# Fitting a minibinder to a Frankia J domain

An arginine-rich surface poses a particular chemical problem: a binder must accommodate its positive charge while covering the hydrocarbon stems of the arginines and any nonpolar groups between them. The target here, a J domain-containing protein from Frankia, offered such a site, mostly helical and bordered by a His-Pro-Asp loop. All gains and losses described here are estimates from computed structures, and none was measured.

Target sequence: MGAKPSLYEVLGVPPDATADQIRHAYRAAARRTHPDAGGSAPAFARVNVAYRVLGDPGLRRRYDLRLADPGRPRTAGPSHPPTGSHHPQAGPYPPGGPHSPGERQAPP

Starting 77-residue binder: SNYARRAIALKDLRMQVVKLGISSVKTFDRARKNLGISREDAISALELAIKEAEASKDKEDQENAKSLKKLLAKVRQ

Each candidate was built from the reference, the best design up to that point, and compared with it. Edited residues always belong to the binder.

## Helix 4 and the face of helix 1

The first candidate changed Ser67 to Phe and Leu68 to Ile, and it ranked far worse. Neither original residue made a lasting contact with the target, so the interface did not explain why the variant could not be placed reliably. Added bulk or branching may have disturbed helix 4.

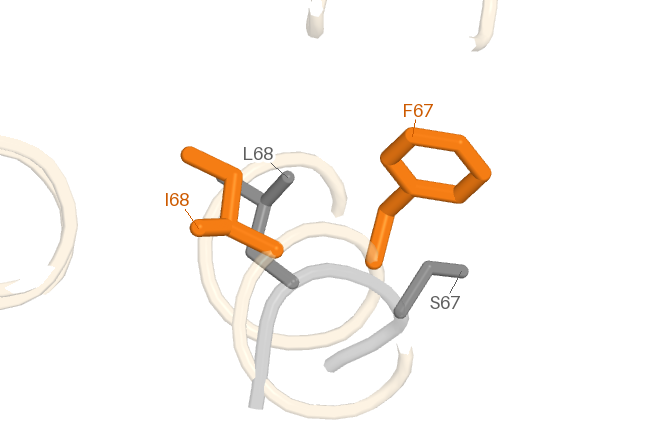
Ser67 to Phe and Leu68 to Ile, with old side chains gray and new ones orange; target residues, blue in other close-ups, are too distant to appear. Each close-up shows one of several predicted models, with close polar atoms joined by dashes; the text counts only contacts that most of the models share.

Asp12 to Gly, Leu20 to Arg and Asp61 to Leu together were predicted to diminish binding sharply. The aspartates had formed salt bridges with the target's Arg52 and Arg27, respectively, while Leu20 rested against its Ala30 and Phe44. No dependable complex emerged, plausibly because two anchors were gone and a charge had entered a nonpolar patch.

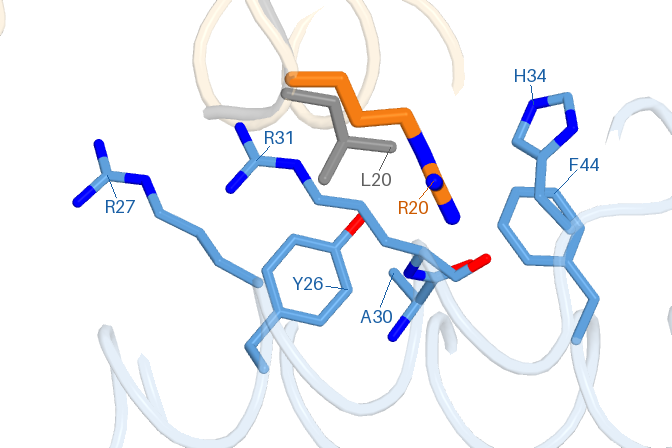
Leu20 to Arg, overlaid on the reference pose near target Ala30, Arg31 and Phe44.

Pairing Gln16 to Arg with Leu20 to Arg also came out far behind in the prediction. Gln16 had lain against the target's Phe44 and Asn48, sharing Phe44 with Leu20. The variant's position was uncertain, and extra cations probably suited this already positive surface poorly.

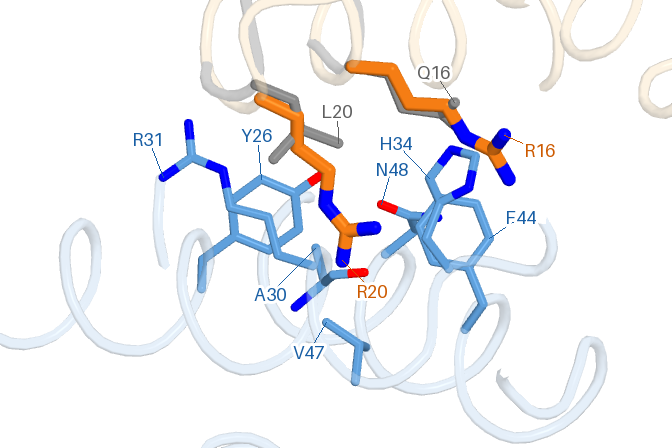
Gln16 to Arg and Leu20 to Arg, overlaid near target Ala30, Phe44 and Asn48.

With Val17 to Gln, Lys19 to Gln and Ala31 to Tyr, predicted affinity fell steeply. Only Lys19 had engaged the target, touching Arg23, Tyr26 and Tyr51 and making a backbone hydrogen bond with Arg27, despite their like charges. Without a trustworthy model of the variant, the loss could not be assigned to one edit.

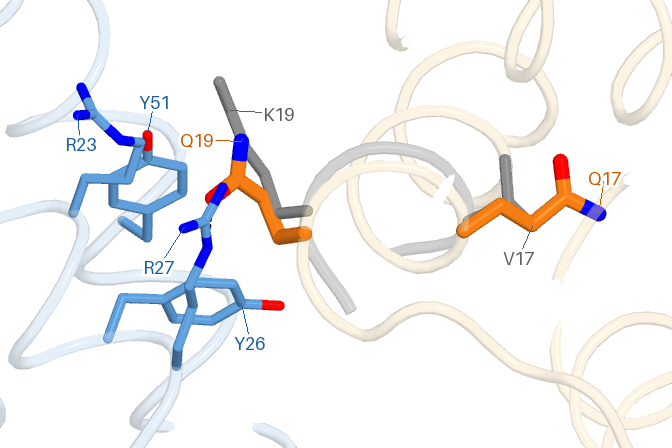
Lys19 to Gln and Val17 to Gln, with target Arg23, Tyr26, Arg27 and Tyr51.

Met15 to Ile plus Gln16 to Ile was predicted to be strongly deleterious. Met15 had stretched across the target's Asn48, Tyr51 and Arg52, next to Gln16 on Phe44. The binding mode became unclear, perhaps because short, branched side chains could not match that reach.

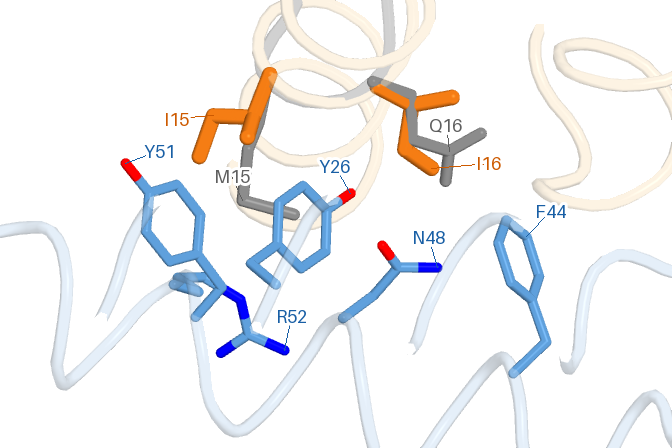
Met15 to Ile and Gln16 to Ile, overlaid near target Phe44, Asn48, Tyr51 and Arg52.

## The amino end and the polar flanks

A candidate carrying Asn2 to Pro and Ala7 to Leu ranked better and became the reference. Neither position held a contact with the target before or after, so any benefit was presumably indirect. Proline is well tolerated at the start of a helix, and leucine may have improved the binder's internal fit.

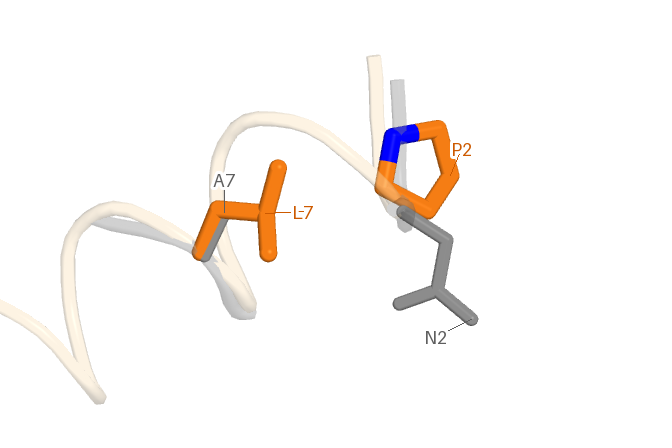
Asn2 to Pro and Ala7 to Leu, with the old binder overlaid on the new pose and no target residue nearby.

Changing Thr27 to Tyr and Asp61 to Ala produced a large drop in predicted affinity. The binder's Thr27 had hydrogen-bonded to the target's Asp36, and Asp61 had paired with the target's Arg27. Alanine cannot form that salt bridge, and tyrosine carries its hydroxyl much farther out. Either could explain the unresolved binding mode.

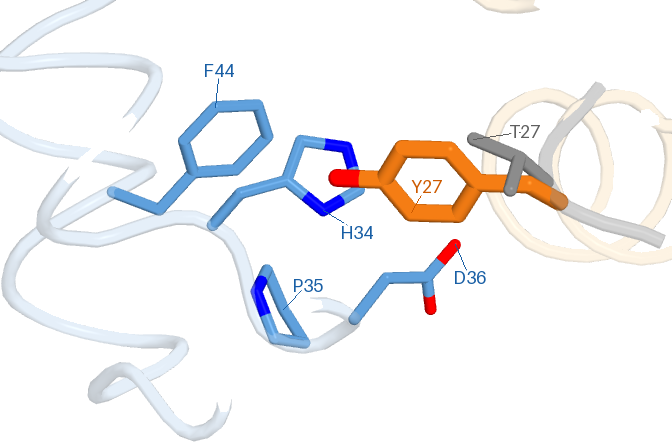
Thr27 to Tyr, overlaid near target His34, Pro35 and Asp36.

## Helix 1 and the charged contacts around it

Met15 to Leu with Glu60 to Asp ranked much worse. In this reference, Met15 touched the target's Asn48 and Tyr51, while Glu60 lay along its Arg27 and formed salt bridges with both Arg27 and Arg31. Although hydrophobicity and charge were conserved, no reliable complex resulted, suggesting that length or shape mattered at one or both sites.

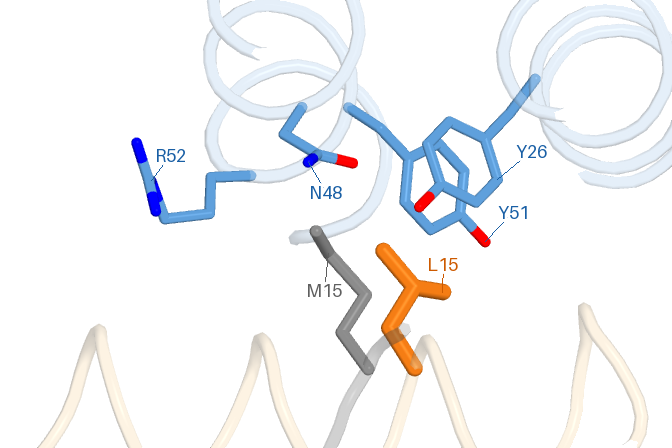
Met15 to Leu, with target Asn48, Tyr51 and Arg52.

The combination of Gln16 to Phe, Leu20 to Met and Glu60 to Ala came out far behind. Its placement was too uncertain to show whether the new side chains covered the target's Phe44 as the old ones had. Alanine necessarily gave up both salt bridges of Glu60, which may have outweighed any added nonpolar contact.

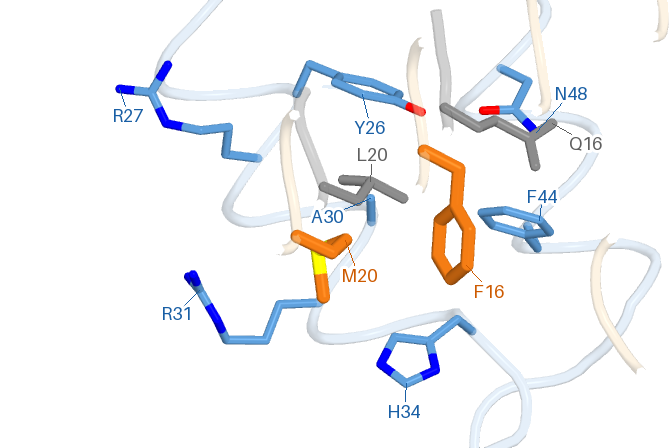
Gln16 to Phe and Leu20 to Met, with target Ala30, Phe44 and Asn48.

Ile8 to Val and Glu60 to Ser were jointly predicted to diminish binding greatly. Ile8 had leaned on the target's Arg52, and valine offered less surface for that. Serine, short and neutral, was an unlikely substitute between the target's Arg27 and Arg31, though no convincing complex was available to confirm it.

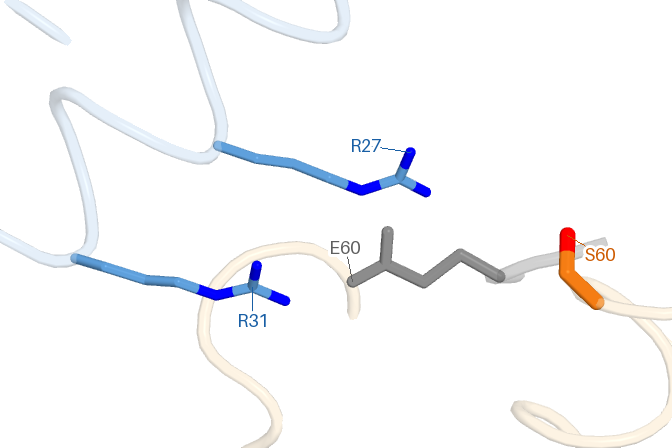
Glu60 to Ser, overlaid near target Arg27 and Arg31.

Predicted affinity also plunged with Ile8 to Ala and Met15 to Val. These edits shortened the side chains that had met the target's Arg52, Asn48 and Tyr51. The variant found no clear position even with every charged residue retained, hinting that nonpolar coverage mattered too.

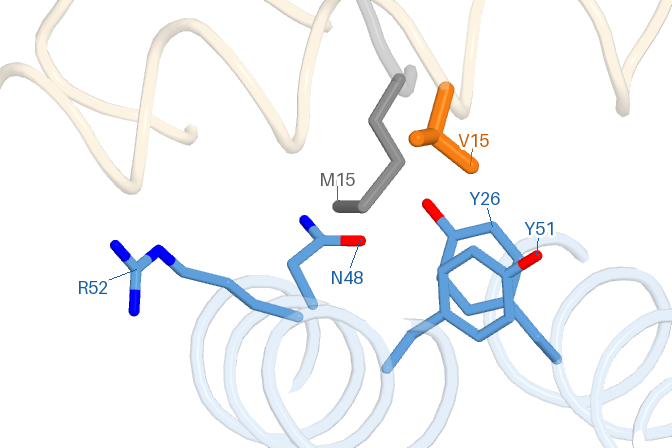
Met15 to Val, with target Asn48, Tyr51 and Arg52.

The candidate with Ile8 to Leu and Arg30 to Ala ranked far below the reference. The first edit reshaped the side chain beside the target's Arg52, and the second removed a salt bridge to its Asp36. The lost charge pair seemed the likelier cause, but the variant could not be modelled with any assurance.

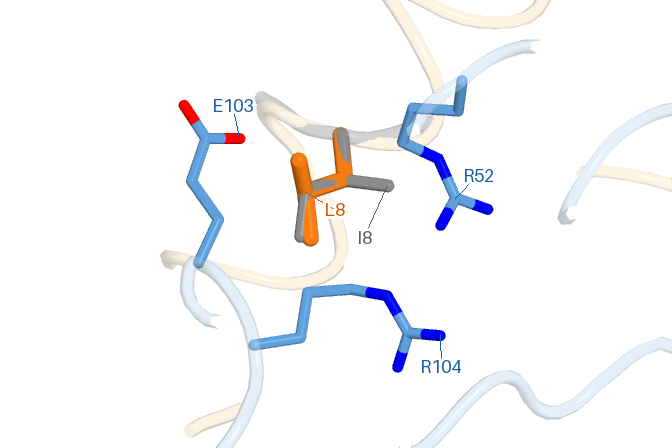
Ile8 to Leu, overlaid near target Arg52, Glu103 and Arg104.

Leu20 to Lys together with Glu60 to Arg was predicted to be highly deleterious. One cation replaced the leucine on the target's Ala30 and Phe44, and another replaced the acid between its Arg27 and Arg31. Repulsion and the cost of burying a charge could both account for the lack of a well-defined complex.

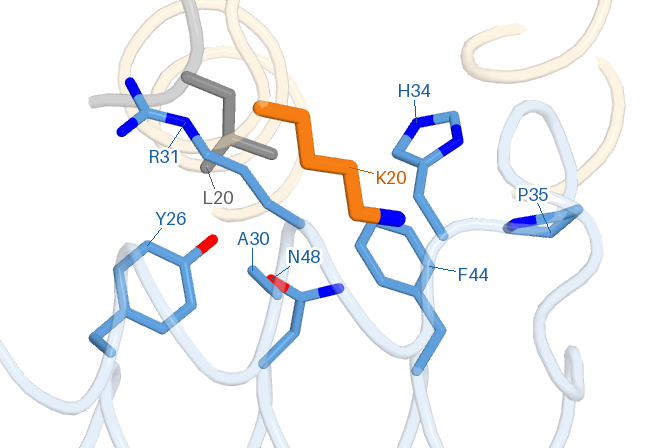
Leu20 to Lys, overlaid near target Ala30, Arg31 and Phe44.

## The His-Pro-Asp loop and the salt bridges

Lys19 to Asn, Ile22 to Tyr and Ala31 to Gln were together predicted to boost binding, and all three were carried forward. Lys19 had held its charge near the target's Arg23 and Arg27. Neutral Asn19 nestled against the target's Tyr26 and Arg27, hydrogen-bonded to Arg27 and made a backbone hydrogen bond with Arg31.

Where Ile22 and Ala31 had made no persistent contact, Tyr22 and Gln31 both reached the target's His34, the tyrosine adding a hydrogen bond. Gln16, meanwhile, lost touch with the target's Asn48. Reduced repulsion and the wider footprint may both have helped, but charge removal was no guarantee, since the earlier candidate containing Gln19 had ranked far worse.

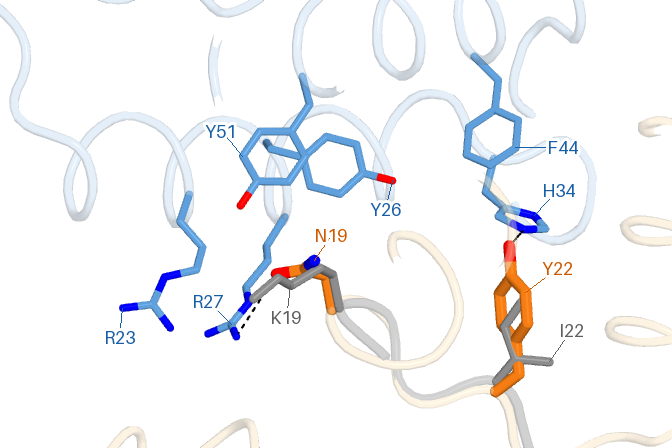
Lys19 to Asn and Ile22 to Tyr, with target Tyr26, Arg27 and His34.

Ala45 to Val with Asp61 to Glu came out ahead in the prediction and became the reference. Position 45, in helix 3, stayed clear of the target, and Glu61 preserved the salt bridge to its Arg27. The binder shifted, bringing Leu20 against the target's Arg31 as well. The longer acid may have allowed this, although valine could have contributed through the fold.

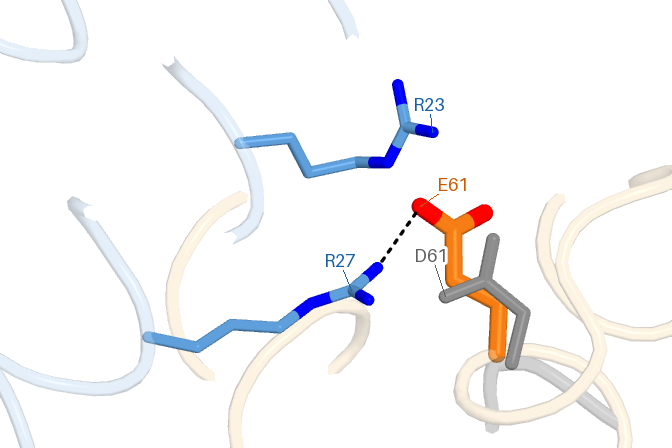
Asp61 to Glu, with target Arg23 and Arg27.

Asp12 to Tyr combined with Arg30 to Lys ranked far worse. The original residues had formed salt bridges with the target's Arg52 and Asp36, respectively. Tyrosine removed one charge, while lysine kept the other with different geometry, and either might explain why the complex became uncertain.

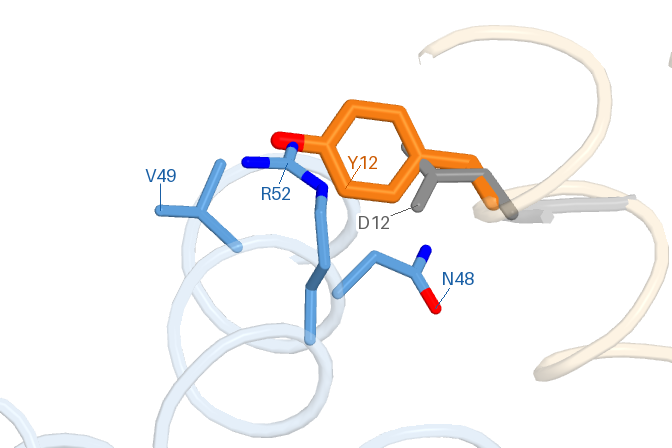
Asp12 to Tyr, overlaid near target Asn48, Val49 and Arg52.

## The whole interface

The best design carried Pro2, Leu7, Asn19, Tyr22, Gln31, Val45 and Glu61. It ranked far better than the start, with a confidently predicted interface.

Final sequence: SPYARRLIALKDLRMQVVNLGYSSVKTFDRQRKNLGISREDAISVLELAIKEAEASKDKEEQENAKSLKKLLAKVRQ

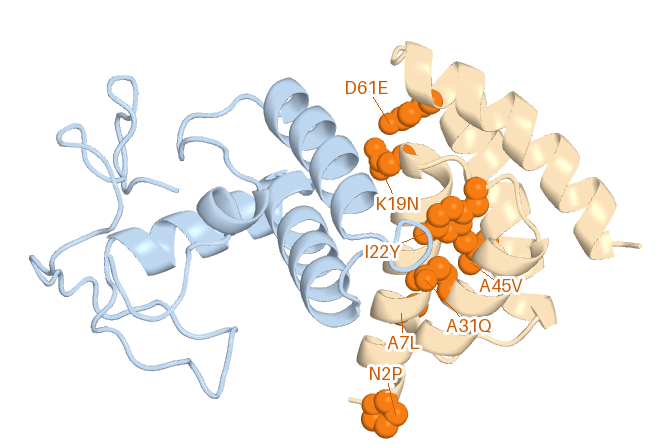
The final complex, with the target pale blue, the binder pale orange and side chains differing from the start as orange spheres.

Because edits always came in groups, each position's role remains an inference. The predictions favor acids facing the target's arginines: binder Asp58, Glu60 and Glu61 at Arg23, Arg27 and Arg31, and Asp12 at Arg52. The target's own acids call for the binder's Lys11 at Asp56, and its Arg30 and Thr27 at Asp36.

Along binder helix 1, they favor Ile8 against the target's Arg52, a long, flexible Met15 across its Asn48 and Tyr51, and Gln16 and nonpolar Leu20 over its Phe44. A small neutral amide fits position 19, with Tyr22 and Gln31 extending the interface to the target's His34. The changes to avoid, on these predictions, are positive charge at binder positions 16, 20 or 60, loss of salt bridges, and shorter or reshaped side chains at 8 and 15.